# Side-chain replacements in a nanobody against an arsenate reductase family protein

The target, an arsenate reductase family protein, has the sequence: MCVYTFICYGKCSTCQKARRHLEELNVSFVVREIKEENPTVEELKEWCAMSGLPLRKFFNTSGIKYRELELSKKMDSLSDEEKLVLLASDGMLVKRPLLVSEDTVIVGYRSDVYEGLK

The starting nanobody has the sequence: QWQLVESGGGLVQAGGSLRLSCTASGRSISGLIAGWYRQTAGNEREWVAFIYSSGDANYADSVKGRFTISRDNAKNTVYLQMNSLKPEDTAVYYCARLAADERTGSLYYYWGQGTPVTVSS

Folding the sequences together gives this model.
């Protein structure tokens, strides 16, 4: 039985929808608040490798901090090390929710993707 | 371990200019994000500017158009040119370097000791 870690911001409506969906599917998970325990550089490296996604997909592109740093304009010139450091520096830069296990990383919430967890 | 030393602070009239410097000793800073923060008494440090390895920069809204961050990698030095200074720019200015511990994944902020800037009206 796989136990997931659901990494979220509790006041985010998308995270609330995702959490309800996991409960409806009877998926086993523990909650991790992203502001209290933001992802580390080591975790982000692992999740990036597991997911096969580029690091840019881990950014919360709709976030205030993302816009303030103008990251949409800078993403192509940032090194992977710089992306990791930025993501680890502020959990609000990280796309949420994240659903992770030993063999799975799901970035963001899409209902069709979550339905596949059944 | 880097040691970061800020200089260039002081007292200036509103509308004036100052140039802050931050020199690292020991290790090269060329591959790291560098920045400036500022702090008034009783408040958290406020981000002012970042410069990236590419040379690109970004700024807090409160300083855009007035402040310019730059880097001289040969001197291991980062600068903050502050023009059109306002009394609300009064603060202790800290330079910073952001680095990660590859073994633990922990993020470290390396800070200088701070250089005070006072802008009189």

The site is largely helical, with the target's nonpolar V41, L69, L78, V85 and L86 lying among its charged E70, K74 and E82. The binder meets it with all three complementarity-determining regions (CDRs) and part of its framework. Numbering is sequential along each chain and follows no antibody scheme.

All structures and binding outcomes described here are computed, not measured. Each step makes one or two replacements in the baseline, the best binder design up to that point.

## CDR2 and the CDR3 backbone

The first step is N58->M. In CDR2, N58 hydrogen-bonds to the backbone of target L69 and rests against L69 and K74. The replacement is predicted to weaken binding. No reliable pose emerges, but methionine cannot make the side-chain hydrogen bond, which may account for the loss.

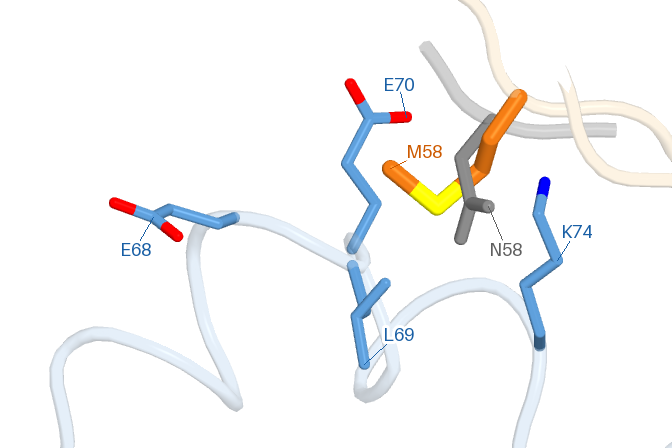
N58->M, with the old side chain in gray, the new one in orange, and target E68, L69, E70 and K74 in blue. These views use one predicted model apiece and draw its polar contacts as dashes; the text follows the consensus of the predictions, so the two can differ.

Y52->D replaces a CDR2 ring that lies against target K74, L78, E82 and L86. Against the baseline, it is predicted to give a poorer binder. The complex cannot be modelled with confidence. Aspartate would plausibly cover less of the leucines while bringing negative charge near target E82.

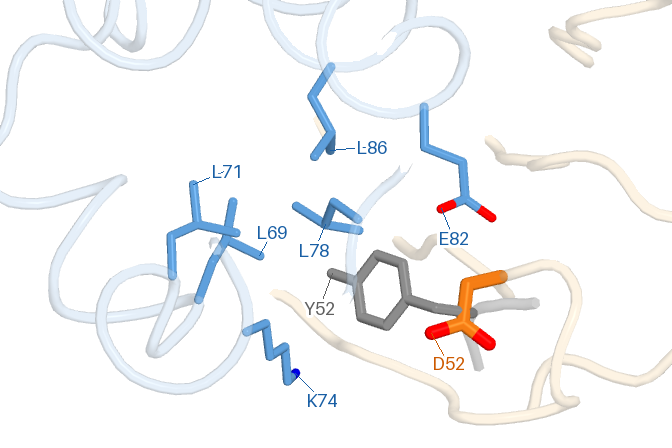
Y52->D beside target K74, L78, E82 and L86.

The next step pairs F50->I with G105->L. F50 in CDR2 contacts target L69, while G105 in CDR3 shares a backbone-to-backbone hydrogen bond with target V41. The computed effect on binding is unfavorable. With no dependable pose and two simultaneous changes, the loss cannot be assigned to either.

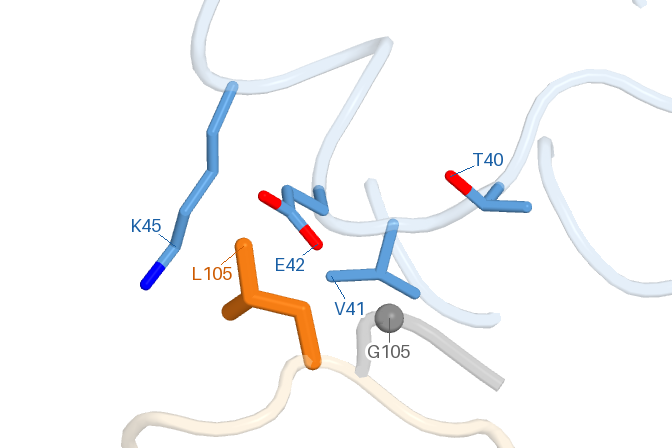
G105->L beside target T40, V41, E42 and K45.

D56->E lengthens a CDR2 acid that hydrogen-bonds to target S77. In the prediction, this makes little difference to binding. Glutamate only grazes target K74 and S77, suggesting that the original hydrogen bond contributes little.

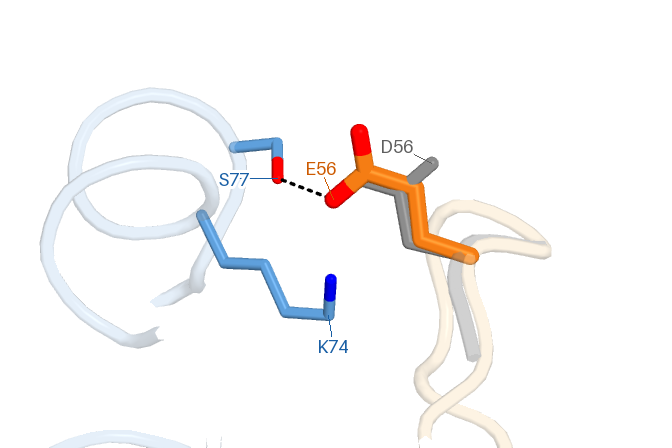
D56->E beside target K74 and S77.

D56->L exchanges the same partner of target S77 for a nonpolar residue. Predicted binding stays about level. Leucine settles against target K74, presumably along the hydrocarbon part of the lysine, so the position does not seem to need a charge.

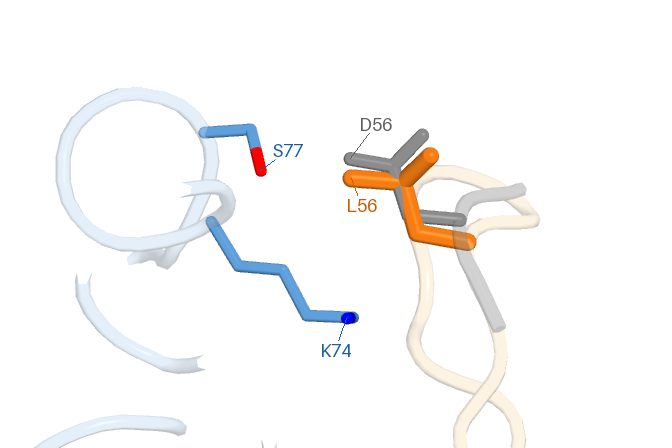
D56->L with target K74 and S77.

Y52->W and S53->H come together. Y52 covers target K74, L78, E82 and L86, and S53 hydrogen-bonds to target E82 through both backbone and side chain. The pair is expected to weaken binding. The variant has no trustworthy pose; two larger neighbors may crowd this surface, though their effects are not separated here.

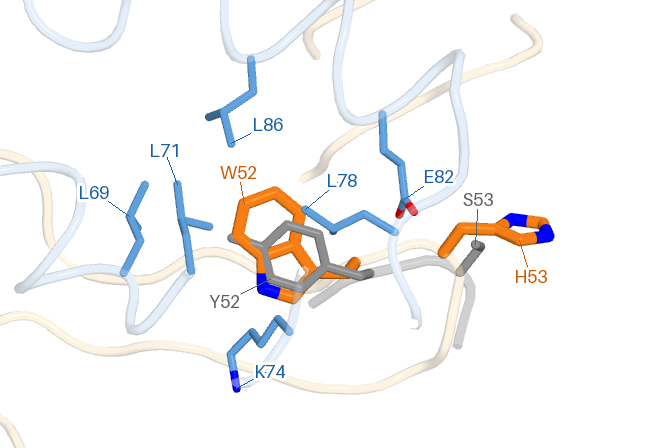
Y52->W and S53->H near target K74, L78, E82 and L86.

N58->L puts a nonpolar side chain of similar size where asparagine touches target L69 and K74 and bonds to the L69 backbone. The result is predicted to be a poorer binder than the baseline. Its placement is uncertain, but the agreement with methionine suggests that hydrogen bonding matters here.

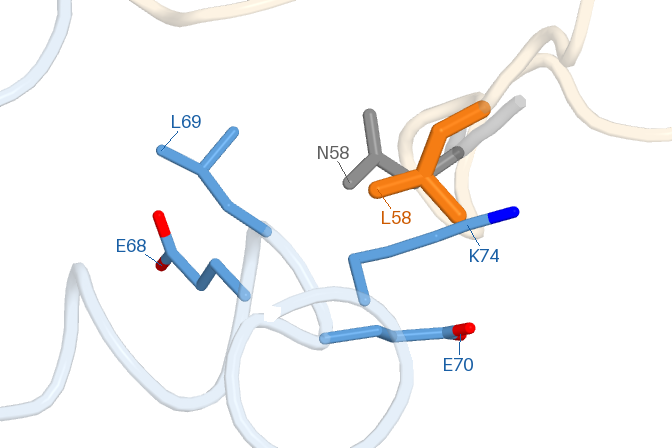
N58->L beside target E68, L69, E70 and K74.

S54->T accompanies G105->M. S54 only brushes target S77, and G105 makes its backbone bond to target V41. The computed effect is roughly neutral. Threonine now rests on target S77, methionine lies against target V41, E42 and K45 without that bond, and binder Y109 gains packing and a hydrogen bond at target S89. These gains may be offset as binder Y52 leaves target E82 and binder D56 loses its bond to target S77.

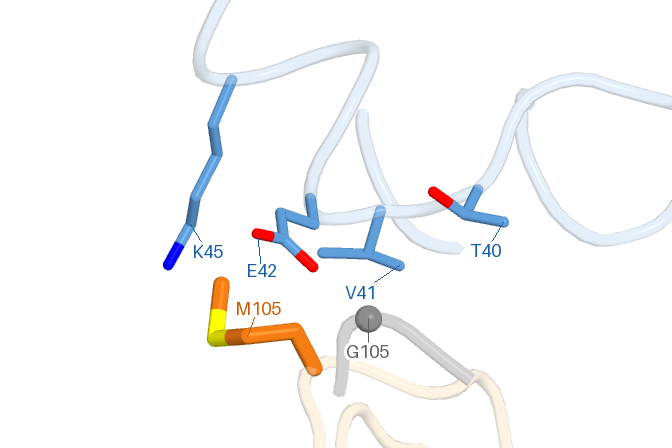
G105->M beside target T40, V41, E42 and K45.

D56->S substitutes a small hydroxyl residue for the aspartate bonded to target S77. As modelled, this is neither a gain nor a loss. Serine makes only glancing contact with target K74, again pointing to a permissive position. The starting design remains the baseline.

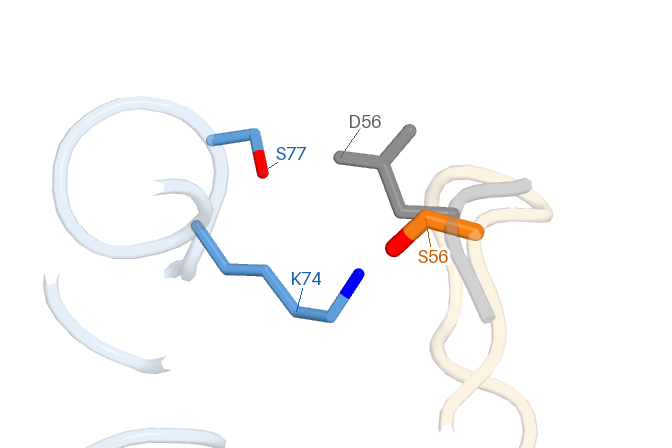
D56->S near target K74 and S77.

## CDR3 side chains and the target's L69 backbone

S106->R and L107->V alter adjacent CDR3 residues. S106 has no persistent target contact, whereas L107 sits on target V85, A88 and S89. Predicted binding moves upward, and both replacements enter the baseline.

Valine keeps the same partners, and arginine just reaches target E37, N38 and T40. Elsewhere, binder Y52 and A100 lose their packing on target K74 and V41, respectively, and binder D61 approaches the like-charged target E70. These contacts do not clearly explain the gain, and neither replacement can be credited alone.

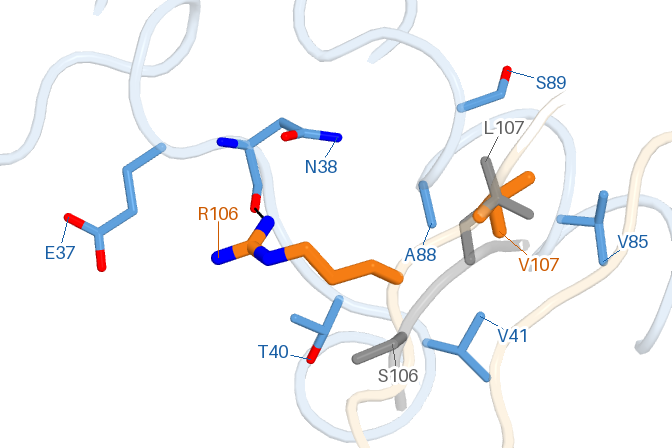
S106->R and L107->V with target E37, N38, T40, V85, A88 and S89.

N58->S shortens a residue that, in this baseline, bonds to the backbone of target L69 and leans on target K74. The replacement is predicted to strengthen binding greatly, and it is carried forward.

Serine preserves the hydrogen bond and also packs against target L69. The Y52 and A100 contacts lost in the previous step return, and binder D61 no longer lies close to target E70. Taken with methionine and leucine, this suggests that the position needs a hydrogen-bonding group, and that a short one lets the surfaces seat better.

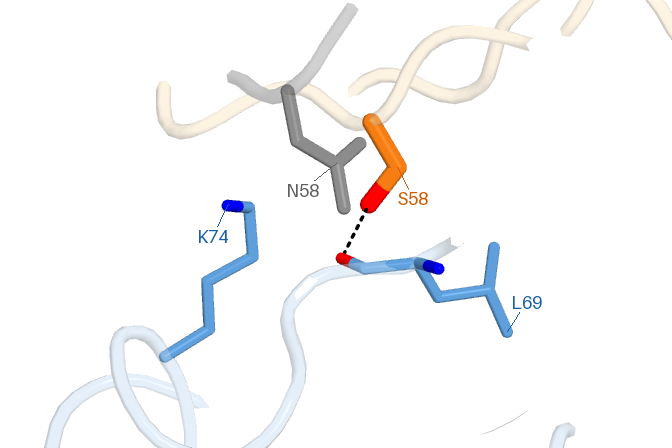
N58->S beside target L69 and K74.

## CDR1 and the end of CDR3

I33->R changes a CDR1 residue nestled against target E82, V85 and L86. Against the baseline, it is predicted to give a far poorer binder. No convincing pose is found. Although target E82 offers an opposite charge, a long, charged side chain probably fits badly over the neighboring valine and leucine.

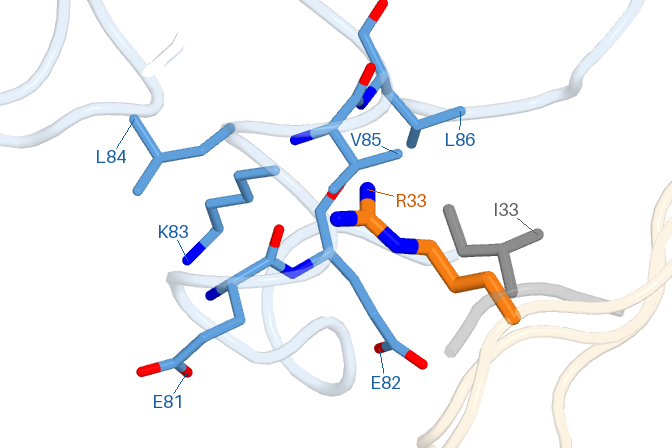
I33->R, laid onto the baseline pose, with target E82, V85 and L86.

Y109->P replaces a CDR3 tyrosine that only skims target S89. The computed effect is favorable, and proline joins the baseline. It makes no lasting target contact itself, but binder R106 now packs against target E37 and N38 and hydrogen-bonds to N38. Binder Y52 and A100 lose their packing on target E82 and V41, respectively. Because proline restricts the backbone, the benefit may come indirectly, from a loop shape that presents R106 better.

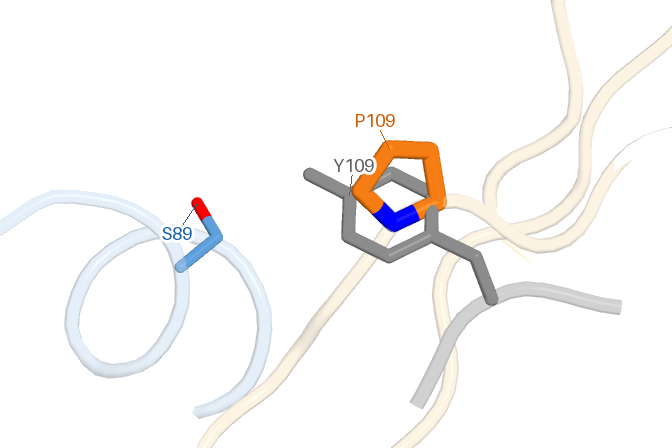
Y109->P near target S89.

L32->Y enlarges a CDR1 residue that has no regular contact with the target. The prediction shows no appreciable gain or loss, and leucine stays. Tyrosine likewise remains off the interface, and a new backbone hydrogen bond between binder D61 and target E68 brings no evident benefit.

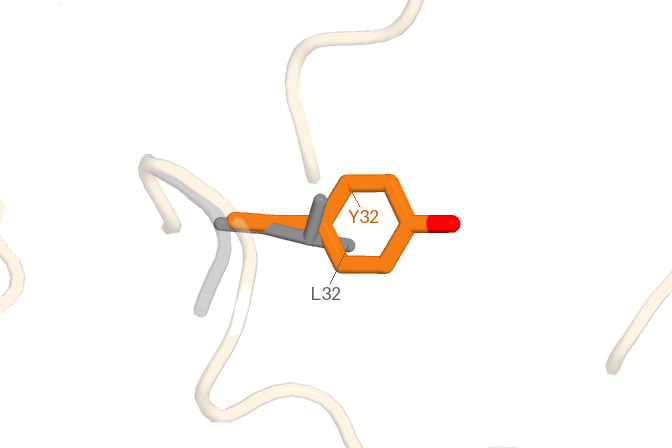
L32->Y, with no target residue close enough to be drawn.

## The surfaces around target E82 and V41

Y52->R replaces the ring that now rests on target K74 and L78. Predicted binding falls sharply. The binder cannot be placed reliably. Arginine may be repelled by target K74, but since aspartate also fares poorly, the simpler inference is that this leucine-rich patch prefers an uncharged ring.

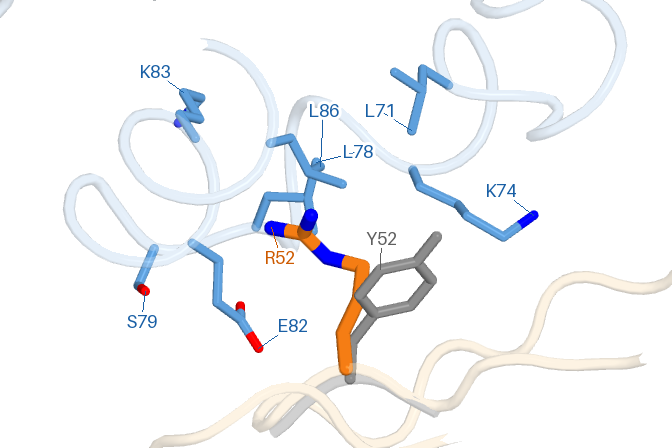
Y52->R, laid onto the baseline pose, with target L71, K74, L78, E82 and L86.

S53->Y enlarges the serine whose backbone and side chain both bond to target E82. The replacement is expected to weaken binding. The backbone bond survives, but the side-chain bond disappears, probably because the tyrosine hydroxyl lies too far out. A backbone bond gained between binder D61 and target E68 does not appear to compensate.

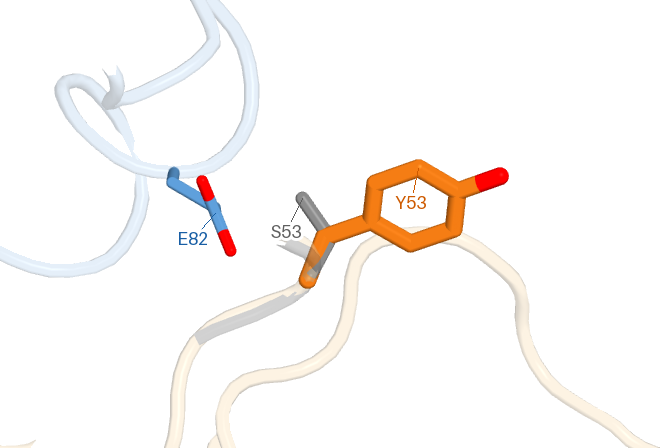
S53->Y beside target E82.

Y52->W, now made alone, enlarges the ring lying against target K74 and L78. It is predicted to leave a poorer binder than the baseline. Tryptophan touches target L71, L78, E82 and L86, and binder D56 forms a salt bridge with target K74. However, the ring leaves K74, and binder R106 loses its packing on target E37. The extra bulk may shift how the binder sits, though the contacts do not settle the cause.

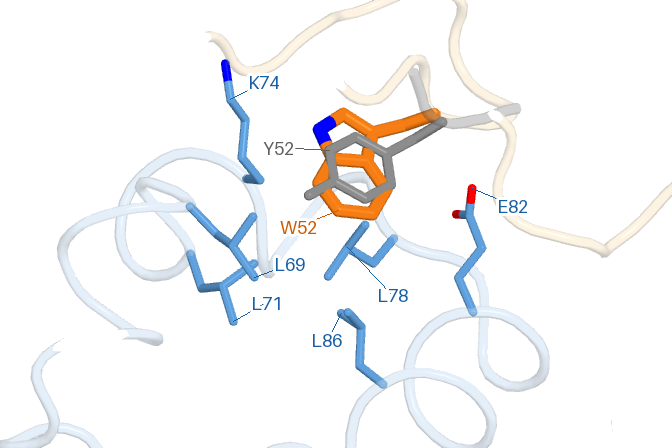
Y52->W among target L71, K74, L78, E82 and L86.

I33->H is combined with S54->T. I33 lies against target E82, V85 and L86, while S54 scarcely reaches target S77. The computed effect is strongly unfavorable, and no reliable complex results. Polar histidine is the likelier cause, given the arginine result at 33 and the tolerance of T54 in an earlier pair, but neither replacement is tested alone.

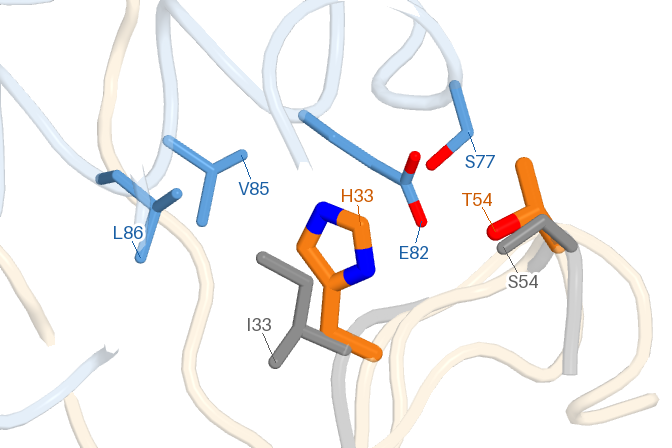
I33->H and S54->T, laid onto the baseline pose, with target S77, E82, V85 and L86.

A100->P alters a CDR3 residue in marginal contact with target V41. As modelled, binding neither gains nor loses much, and alanine is kept. Proline touches target V41 just as lightly, consistent with a peripheral position.

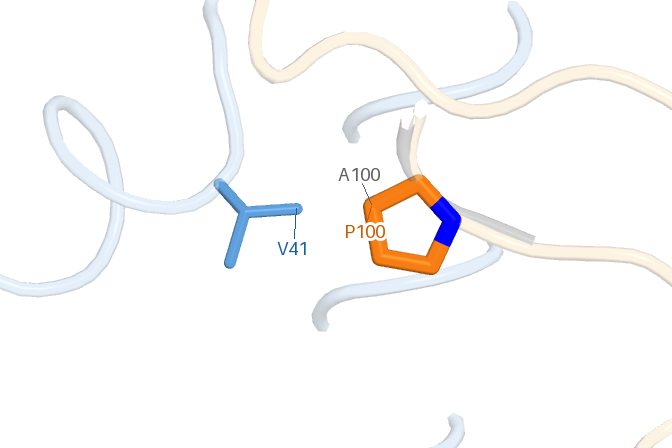
A100->P near target V41.

## The interface as a whole

The best design carries N58->S, S106->R, L107->V and Y109->P. It is predicted to bind far better than the starting design, and its interface is modelled with confidence.

Its sequence is: QWQLVESGGGLVQAGGSLRLSCTASGRSISGLIAGWYRQTAGNEREWVAFIYSSGDASYADSVKGRFTISRDNAKNTVYLQMNSLKPEDTAVYYCARLAADERTGRVYPYWGQGTPVTVSS

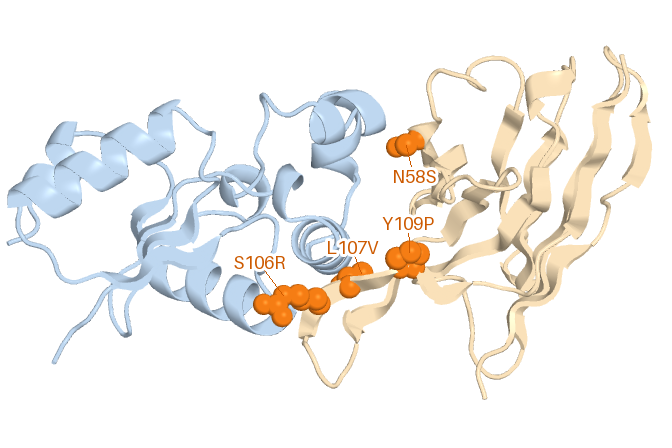
The final complex, with the target in pale blue, the binder in pale orange, and the side chains that differ from the start as orange spheres.

The predictions favor uncharged, well-fitted side chains over the target's nonpolar surface: isoleucine at binder position 33 against target V85 and L86, and tyrosine at 52 against target K74 and L78. Beside these, they favor small hydrogen-bonding residues, with serine at 53 for target E82 and serine at 58 for the backbone of target L69. In CDR3, the preferred combination is arginine at 106 along target E37, N38 and T40, valine at 107 on target V85, A88 and S89, and proline at 109, which probably shapes the loop.

The modelled interface also has binder W47 and F50 on target L69, binder L98 on target V85, a salt bridge from binder K64 to target E70, and a backbone bond from binder G105 to target V41, although no step isolates their contributions. Binder positions 32, 56 and 100 tolerate the replacements tried. The predictions argue against charge or extra bulk at 52, large polar residues at 33, a bulky ring at 53, and nonpolar side chains that give up the hydrogen bond at 58.